Reading a nanobody interface on an FHA domain-containing protein, round by round

The target is an FHA domain-containing protein from the bacterium Anaerovibrio, and the chain used here may be only one domain of it. FHA domains are best known for recognising phosphothreonine in partner proteins. The binder is a nanobody, a single antibody domain that reaches its target mainly through three loops, CDR1, CDR2 and CDR3.

Target sequence: MAKDAKPVVEDIYAESQITPDEAVLTVLEAADEAMVGRRFAFGQSISIGRGADNDIVIQDGYVSHHHAVVELMNNLYVIQDLGSVNRTYVNGQEINGRQYLQSGDIINIGTVSFQFGR

Starting nanobody sequence: QVQLQESGGGLVQAGGSLRLSCAGSGRSFSKRVMAWFRQAPGKEREFVSSIWPDGSSTVYRDSVKGRFTIARDNAANAVYLQMNSLKPEDTAVYYCAAYSGLGGFSYWGQGTQVTVSS

Structure prediction before any mutation:
């Protein structure tokens, strides 16, 4: 028998405030319409990829199994491309391994666009 | 296609307030994430704020949180930026922009100048 769906991990910022140690990735665009508008809140890190062991799982052939990770480092969030085949883009520019993120940055991975907010 | 025109800029003393307006055209205006960016002389254009199509999610640059408020009126095809407690470092040309897809924001207004004097 199927298990109940896991609880939705949204609205950890119910007071509409994001603390310095918490961030959100919001899906602005995706081939999978069910992903559009989803918000992925995280603290220290969040992983992105096609593999089921990622925090954000994108079922998209242009996405590598372990594609990218966003990590908090010294009060700054850094996105790191993990050697992806189709690369990772921030604000339309391919990143060279690692890059700091600022609120409002648009991250493109495969056919999915995220907006980063902290 | 979306066409955007900003208004409401001007000269204001530090501590003052201004309300920027962005008039949009086109059928897809109400379905797009809208944003404000700004550019000071000699600096790169930087994100200020964005708002989800239905207004349910907003993002702010850290330096403007608590001072600036983005809002939209889809019936009027308009986006607004209420700017309070203005500081000289808020001096810039402010641009309205519309999200266009994987490349990020591709539709831009001509900009409106905001000058904050001490």
């Amino acid at each position: 028998m199927a298990k109940d769906a896991k609880p939705v991990v949204e609205d950890i910022y119910a007071e509409s405030q994001i603390t310095p140690d918490e961030a959100v990735l919001t899906v602005l665009e995706a081939a999978d319409e069910a992903m559009v508008g989803r918000r992925f809140a995280f603290g220290q890190s969040i992983s992105i990829g096609r593999g089921a062991d990622n925090d954000i799982v994108i079922q998209d052939g242009y996405v590598s199994h372990h594609h990218a990770v966003v990590e908090l480092m010294n009060n700054l969030y850094v996105i790191q491309d993990l050697g992806s085949v189709n690369r990772t883009y921030v604000n339309g520019q391919e990143i060279n391994g690692r890059q700091y993120l600022q609120s409002g940055d648009i991250i493109n991975i495969g056919t999915v666009s995220f907006q980063f907010g902290r | 296609q979306v066409q955007l025109q900003e208004s409401g800029g001007g000269l204001v003393q530090a501590g003052g307030s201004l309300r920027l307006s962005c008039a949009g055209s086109g059928r897809s205006f109400s379905k797009r994430v809208m944003a404000w960016f700004r550019q000071a002389p000699g600096k790169e254009r930087e994100f200020v704020s964005s708002i989800w199509p239905d207004g349910s999610s907003t993002v702010y640059r850290d330096s403007v949180k608590g001072r600036f408020t983005i809002a939209r009126d889809n019936a009027a095809n308009a986006v607004y930026l209420q700017m309070n407690s203005l500081k000289p470092e808020d001096t810039a040309v402010y641009y309205c922009a519309a999200y266009s897809g994987l490349g990020g924001f591709s539709y831009w207004g001509q900009g409106t100048q905001v000058t904050v004097s001490s």

Residues are numbered sequentially along each chain as shown, not by an antibody scheme. The site is a patch of target strands with loops at its edge. It mixes greasy side chains (Val24, Leu28, Ile106), polar ones (Thr26, Ser113, Gln115) and charged ones (Glu29, Arg39), so a binder has to satisfy several kinds of chemistry at once. Every structure and outcome below is a model's computed prediction, plausible but not tested in the laboratory.

Each round changes the working design, meaning the best one so far. Try answering each question before reading on.

Round 1. The starting nanobody has no reliably predicted placement on the target, so the contacts of Leu102, in CDR3, are unknown. L102I swaps it for a side chain of the same size and greasiness but a different shape. State whether L102I is favourable or unfavourable for binding.
Prediction: Unfavourable. The design is expected to bind less well, and the starting nanobody stays the working design. The placement remains unreliable with Ile102, so no contact explains the decline.

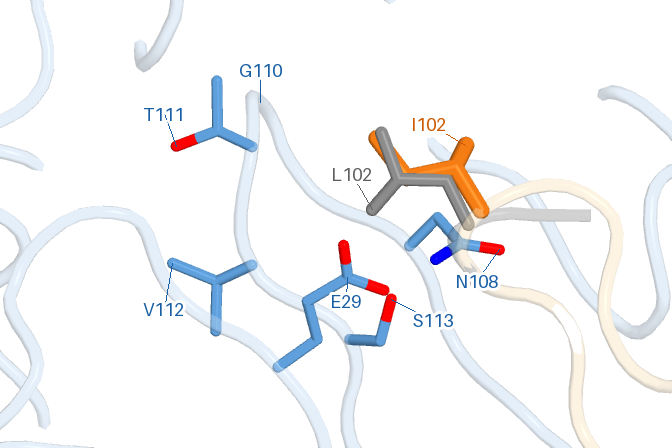
Close-up of L102I in the binder, old side chain gray, new one orange and target residues blue, including Glu29, Asn108 and Ser113. Dashes in these pictures mark polar contacts in a single prediction; the text counts only contacts that most of the models share.

Round 2. Ser57 lies in CDR2, and its contacts are equally unknown. S57Q replaces a small polar side chain with a longer polar one. Gain, loss or no change from S57Q?
Prediction: Gain. Binding is expected to improve, and S57Q is carried forward. A trusted placement now appears, in which the Gln57 side chain hydrogen-bonds to the backbone of the target's Gly37 and rests against Arg39. The extra length probably lets it reach both.

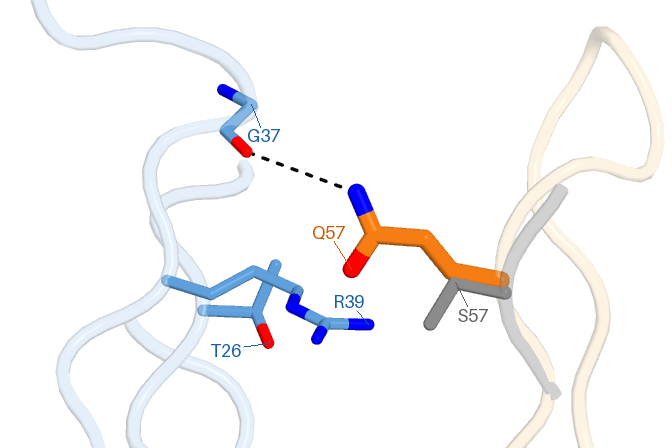
Close-up of S57Q in the binder, with target residues Thr26, Gly37 and Arg39.

Round 3. Gln57 now holds that hydrogen bond to Gly37 and the contact with Arg39. Q57Y trades it for an aromatic side chain. Should I expect Q57Y to boost binding?
Prediction: Yes, a boost is likely, and Tyr57 joins the working design. The hydrogen bond to Gly37 goes, the whole pose shifts, and the binder's Trp52 loses its contact with the target's Val36. Tyr57 still lies against Arg39. A broad aromatic ring may suit that long, charged side chain better, though the shift makes the cause hard to pin down.

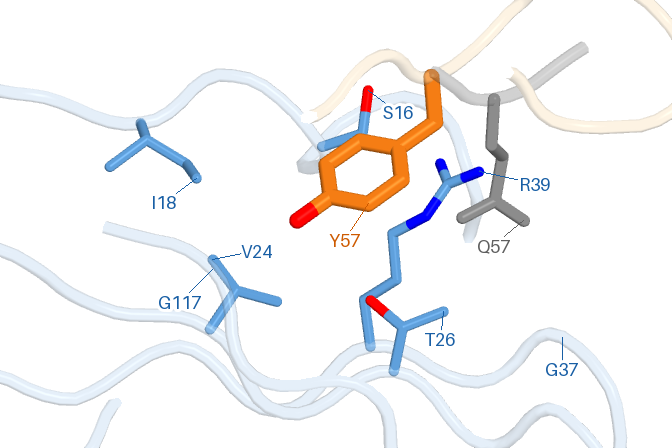
Close-up of Q57Y in the binder, with target residues including Val24, Thr26, Gly37 and Arg39.

Round 4. Gly101, in CDR3, only grazes the target's Glu29. G101W puts the largest natural side chain where there was none. State whether G101W is favourable or unfavourable for binding.
Prediction: Unfavourable, by a large margin. The change is dropped. The model no longer finds a placement it trusts, so Trp101 has no contacts to read. Sheer bulk beside Glu29 is the likely problem.

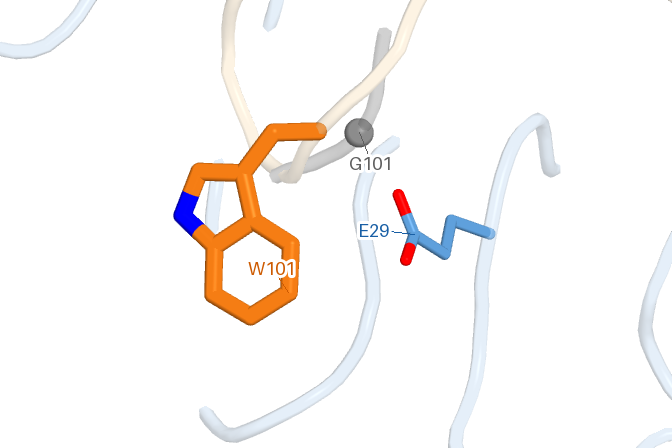
Close-up of G101W in the binder, with target residue Glu29.

Round 5. Val33, in CDR1, lightly touches the target's Leu28. Tyr99, in CDR3, does more: it sits against Leu28 and hydrogen-bonds to Glu29 and Ser113. V33I/Y99N changes both. Gain, loss or no change from V33I/Y99N?
Prediction: Loss, and a large one. The working design stands. The trusted placement disappears. Asn99 is smaller and has no aromatic ring to cover Leu28, which may matter more than the mild V33I, but the two changes are not tested apart.

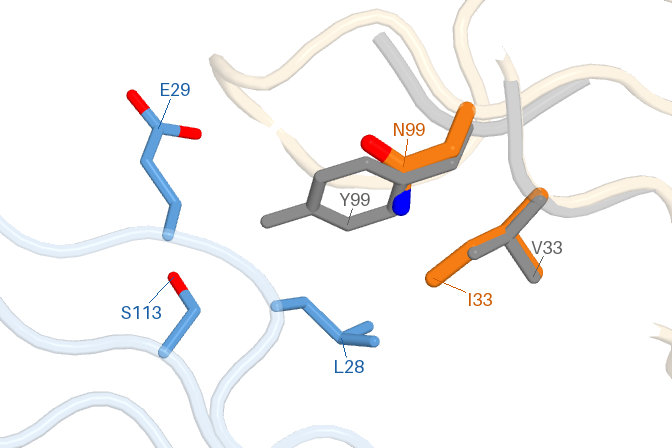
Close-up of V33I/Y99N laid onto the earlier design's pose, with target residues Leu28, Glu29 and Ser113.

Round 6. Tyr57 rests against the target's Arg39. Y57I keeps a greasy side chain there but removes the ring and its hydroxyl. Should I expect Y57I to boost binding?
Prediction: No, expect a steep decline. Tyr57 stays, since the variant has no dependable placement. Greasiness alone does not seem to be enough beside Arg39.

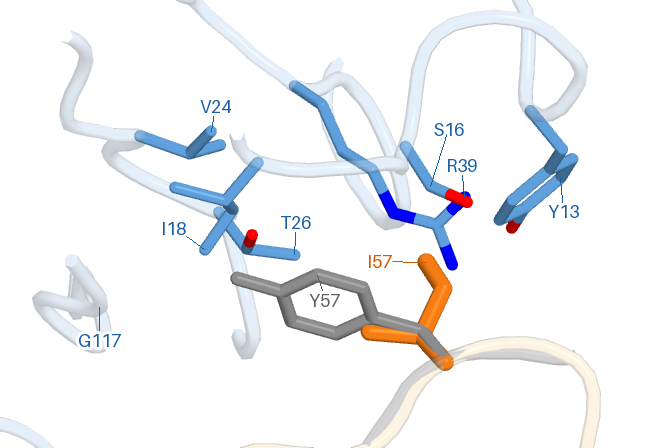
Close-up of Y57I laid onto the earlier design's pose, with target residues including Val24, Thr26 and Arg39.

Round 7. Leu102 uses its backbone to hydrogen-bond to the target's Glu29 and Asn108, and its side chain lies on Glu29. Phe105, also in CDR3, covers Ile106. L102R/F105Y brings in a positive charge and a hydroxyl. State whether L102R/F105Y is favourable or unfavourable for binding.
Prediction: Favourable, with a large improvement, and both changes are carried forward. Arg102 keeps the backbone hydrogen bond to Glu29 but not the one to Asn108. Tyr105 still covers Ile106, and Tyr99 now touches Ile106 too. A positive charge near Glu29 is a plausible help, though no salt bridge is predicted and the pair cannot be separated.

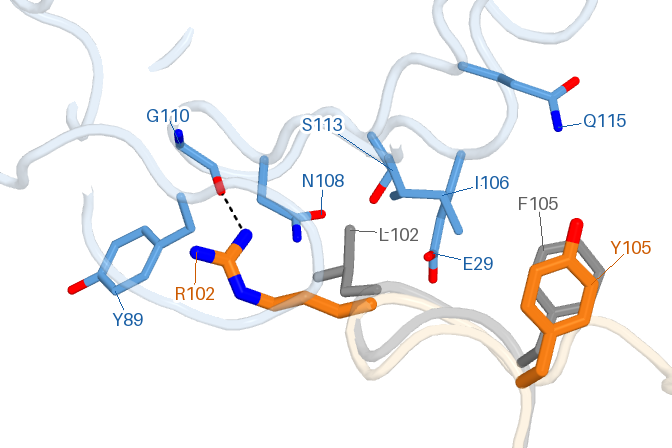
Close-up of L102R/F105Y in the binder, with target residues including Glu29, Ile106, Asn108 and Gln115.

Round 8. Tyr57 now lies against both Thr26 and Arg39 of the target, while Tyr105 covers Ile106. Y57L/Y105L turns both tyrosines into leucines. Gain, loss or no change from Y57L/Y105L?
Prediction: Loss, again a large one. Both tyrosines remain in the working design. No trusted placement survives. Leucine is greasy but lacks a ring and a polar group, which probably hurts, though at which position is unclear.

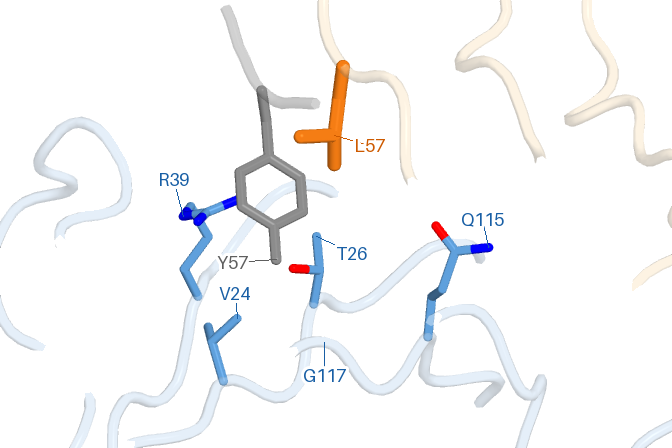
Close-up of the Y57L change in the binder, with target residues including Thr26, Arg39 and Gln115.

Round 9. Ser56, in CDR2, brushes the target's Arg39, and Arg102 hydrogen-bonds to Glu29 through its backbone. S56G/R102K removes one small side chain and swaps one positive charge for another. Should I expect S56G/R102K to boost binding?
Prediction: No, expect about the same binding. The working design is kept. Lys102 holds the backbone hydrogen bond to Glu29, Gly56 has no steady contact, and the binder's Val59 now touches Gln115. Keeping the positive charge may be why so little changes.

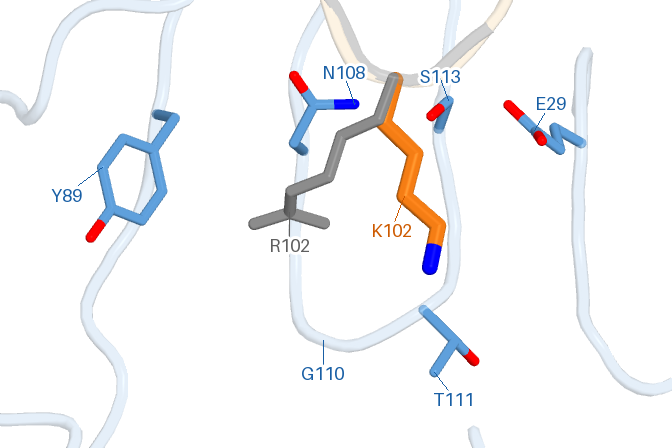
Close-up of the R102K change in the binder, with target residues including Glu29, Asn108 and Ser113.

Round 10. Ser50, in CDR2, hydrogen-bonds to the target's Gln115, and Tyr57 covers Thr26 and Arg39. S50Y/Y57P enlarges the first and replaces the second with a rigid, ringed but non-aromatic residue. State whether S50Y/Y57P is favourable or unfavourable for binding.
Prediction: Unfavourable, and strongly so. Neither change is kept. The placement is lost. Crowding at 50 and the missing aromatic ring at 57 are both reasonable suspects, and this round cannot choose between them.

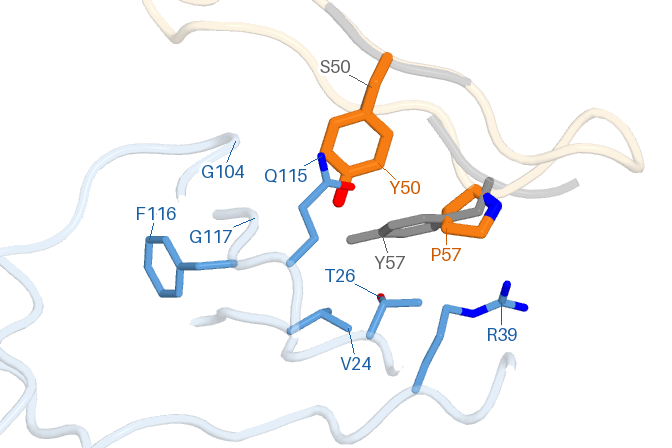
Close-up of S50Y/Y57P laid onto the earlier design's pose, with target residues including Thr26, Arg39 and Gln115.

Round 11. Gly101 still only grazes Glu29, and Arg102 still bonds to it through its backbone. G101W/R102S adds bulk at one position and removes charge at the next. Gain, loss or no change from G101W/R102S?
Prediction: Loss, a large one. The working design is unchanged. The model again has no placement to trust. Trp101 gave the same result alone in round 4, so its bulk may be enough to explain this, and Ser102 cannot be judged.

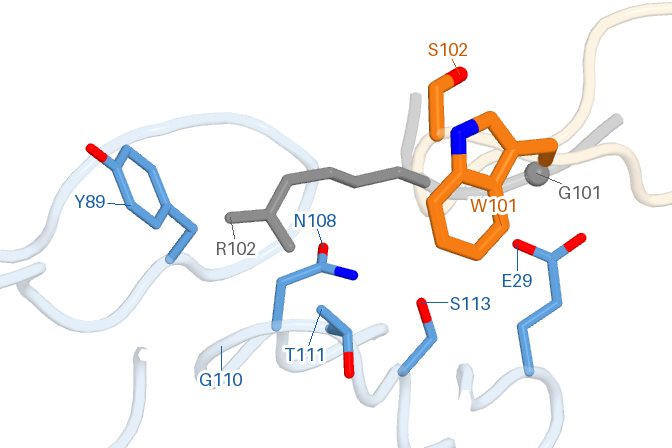
Close-up of G101W/R102S in the binder, with target residues including Glu29, Asn108 and Ser113.

Round 12. Ser30, in CDR1, has no steady contact with the target. S30G removes its side chain. Should I expect S30G to boost binding?
Prediction: No, expect no real change. Ser30 is retained. Gly30 makes no steady contact either, which fits a position away from the interface.

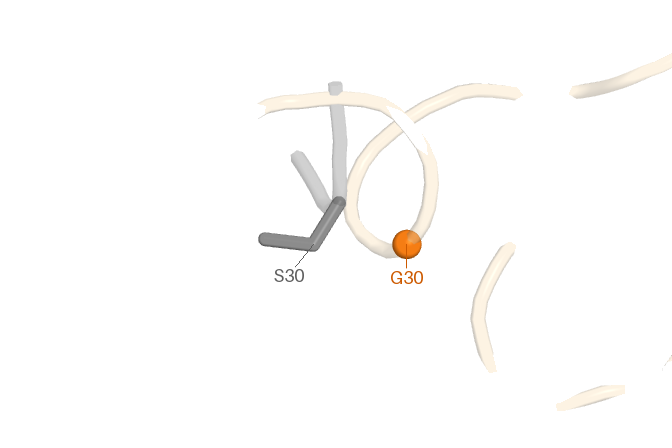
Close-up of S30G in the binder, with no target residue near enough to be drawn.

Round 13. Tyr57 lies against Thr26 and Arg39, and Gly104, in CDR3, lightly touches the target's Ile106. Y57E/G104A sets a negative charge beside Arg39 and adds a methyl group at 104. State whether Y57E/G104A is favourable or unfavourable for binding.
Prediction: Unfavourable. The pair is set aside. Yet Glu57 still rests against Thr26 and Arg39 and even forms a salt bridge with Arg39, and Val59 gains a contact with Gln115. Only the light touch from position 104 is lost. The contacts therefore do not explain the decline, though losing the aromatic ring may contribute.

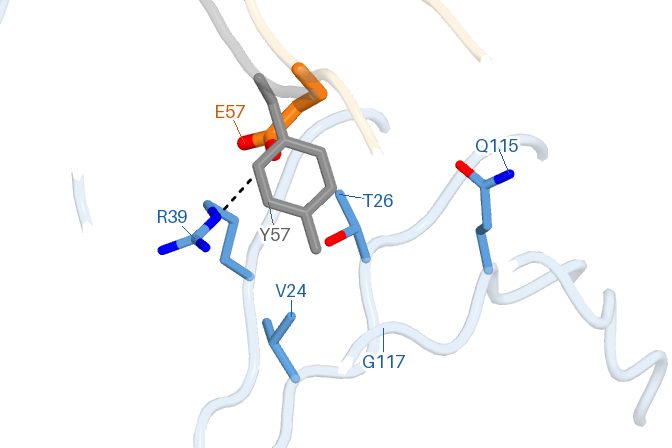
Close-up of the Y57E change in the binder, with target residues including Val24, Thr26 and Arg39.

Round 14. Gly101 and Arg102 are as before, one grazing Glu29 and the other hydrogen-bonding to it through its backbone. G101P/R102L brings in a rigid residue and a greasy one. Gain, loss or no change from G101P/R102L?
Prediction: Loss, and a large one. Gly101 and Arg102 stay. No reliable placement remains. Proline's stiffness may disturb the loop, and leucine gives up the charge near Glu29, but their shares cannot be told apart.

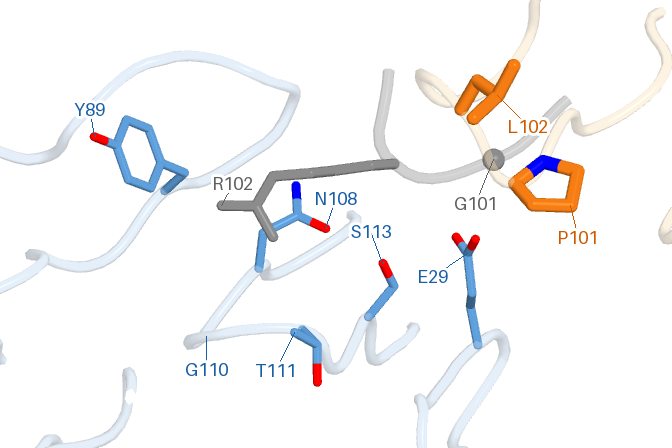
Close-up of G101P/R102L laid onto the earlier design's pose, with target residues including Glu29, Asn108 and Ser113.

Round 15. Gly103 has no steady contact, and its neighbour Gly104 only brushes Ile106. G103T/G104F gives both CDR3 positions a side chain, one small and polar, the other large and aromatic. Should I expect G103T/G104F to boost binding?
Prediction: Yes, a boost is likely, and both changes enter the working design. Thr103 now sits against Gly92 and Asn108 of the target, Phe104 covers Asn91, and Tyr105 gains a hydrogen bond to Gln115. The added side chains probably help by covering more of the target, though the pair is not tested separately.

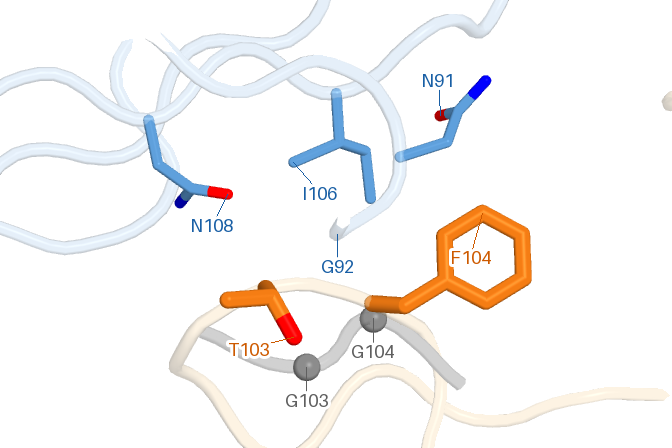
Close-up of G103T/G104F in the binder, with target residues Asn91, Gly92, Ile106 and Asn108.

Round 16. Tyr57 covers Thr26 and Arg39, and the backbone of Arg102 now hydrogen-bonds to both Glu29 and Ser113. Y57R/R102Y moves the positive charge from 102 to 57 and the aromatic ring the other way. State whether Y57R/R102Y is favourable or unfavourable for binding.
Prediction: Unfavourable, by a wide margin. The working design keeps its own arrangement. The placement is lost. Arg57 would put like charge near the target's Arg39, while Tyr102 takes positive charge away from Glu29, so either could do harm.

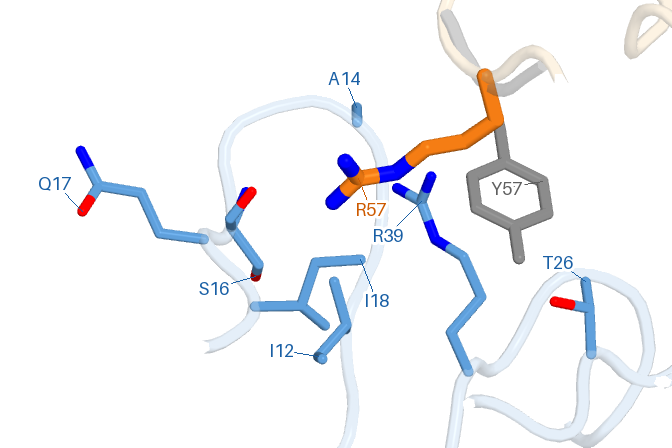
Close-up of Y57R/R102Y, showing the Y57R change laid onto the earlier design's pose, with target residues including Thr26 and Arg39.

Round 17. Ser28 and Lys31, both in CDR1, make no steady contact with the target. S28T/K31D adds a methyl group at one and reverses the charge at the other. Gain, loss or no change from S28T/K31D?
Prediction: No change to speak of. Neither is carried forward. Thr28 and Asp31 also stay clear of the target, and the only difference noted is that Thr103 no longer touches Gly92. Distance from the interface probably explains the tolerance.

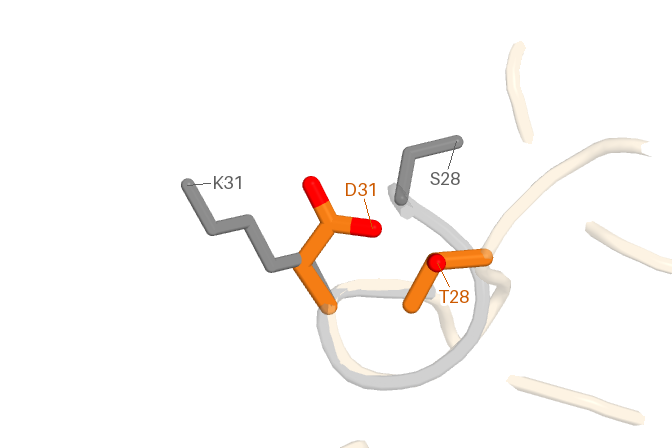
Close-up of S28T/K31D with the old binder laid onto the new pose, and no target residue near enough to be drawn.

Round 18. Tyr99 sits against Leu28 and Ile106 and hydrogen-bonds to Glu29 and Ser113, while the backbone of Arg102 bonds to the same pair. Y99E/R102K replaces the tyrosine with an acid and the arginine with lysine. Should I expect Y99E/R102K to boost binding?
Prediction: No, expect a severe decline. Tyr99 and Arg102 are kept. No trusted placement remains. Lys102 was tolerated in round 9, so suspicion falls on Glu99, which would bring negative charge close to Glu29, but this pair alone does not prove it.

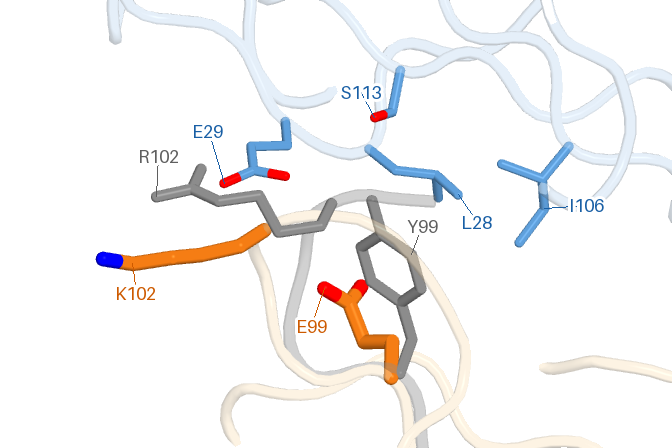
Close-up of Y99E/R102K laid onto the earlier design's pose, with target residues Leu28, Glu29, Ile106 and Ser113.

Round 19. Ser56 brushes Arg39, and Tyr57 covers Arg39 and Thr26. S56W/Y57S moves the aromatic bulk one position along the chain. State whether S56W/Y57S is favourable or unfavourable for binding.
Prediction: Unfavourable. The working design stands. Neither Trp56 nor Ser57 makes a steady contact, so the cover over Thr26 and Arg39 is gone. A ring at 56 does not seem to replace one at 57.

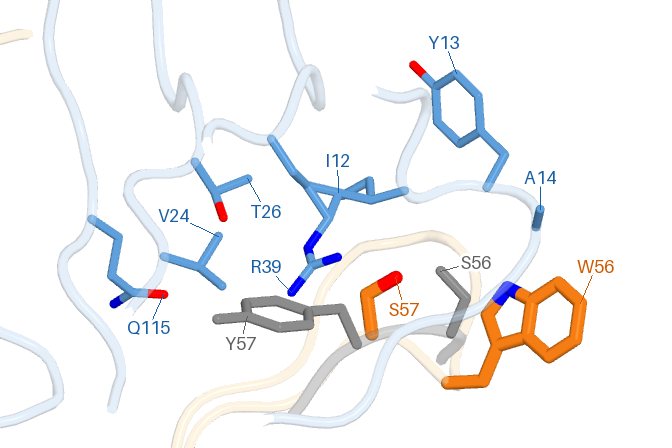
Close-up of S56W/Y57S in the binder, with target residues including Val24, Thr26, Arg39 and Gln115.

The best design overall is the one reached in round 15. It differs from the start by S57Y, L102R, G103T, G104F and F105Y, and its predicted binding is far better.

Final nanobody sequence: QVQLQESGGGLVQAGGSLRLSCAGSGRSFSKRVMAWFRQAPGKEREFVSSIWPDGSYTVYRDSVKGRFTIARDNAANAVYLQMNSLKPEDTAVYYCAAYSGRTFYSYWGQGTQVTVSS

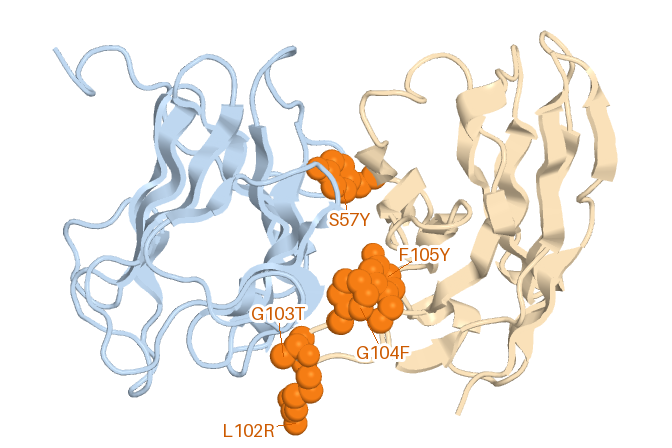
The whole final complex, target pale blue and binder pale orange, with the side chains that differ from the start as orange spheres.

What does this target want from a binder? The predictions favor an aromatic side chain at 57, set against Thr26 and Arg39. Tyrosine outranks glutamine there, which outranks the original serine, and every later replacement of the tyrosine does worse, though only isoleucine is tested alone. Beside it, Trp52 covers Thr26, Leu28 and Gly37, and Ser50 hydrogen-bonds to Gln115; a bulky residue at 50 looks risky.

In CDR3, the predictions favor keeping Tyr99, which joins greasy contact with Leu28 and Ile106 to hydrogen bonds with Glu29 and Ser113. Position 102 appears to prefer a positive charge near Glu29, and lysine may serve as well as arginine. Gly101 is best left small and flexible. Threonine at 103 and phenylalanine at 104 reach the loop around Asn91 and Gly92, and an aromatic at 105 covers Ile106, with tyrosine also bonding to Gln115. The evidence for 102 to 105 comes mostly from paired changes, so the credit at each position stays uncertain.

Framework residues help at the edge: Phe47 lies against Ser103 and Gly104 of the target, and the Lys65 side chain hydrogen-bonds to the backbone of Arg118. The CDR1 positions 28, 30 and 31 seem to matter little. The things to avoid are bulk or rigidity at 101, loss of the ring at 57, and, more tentatively, an acid at 99 facing Glu29.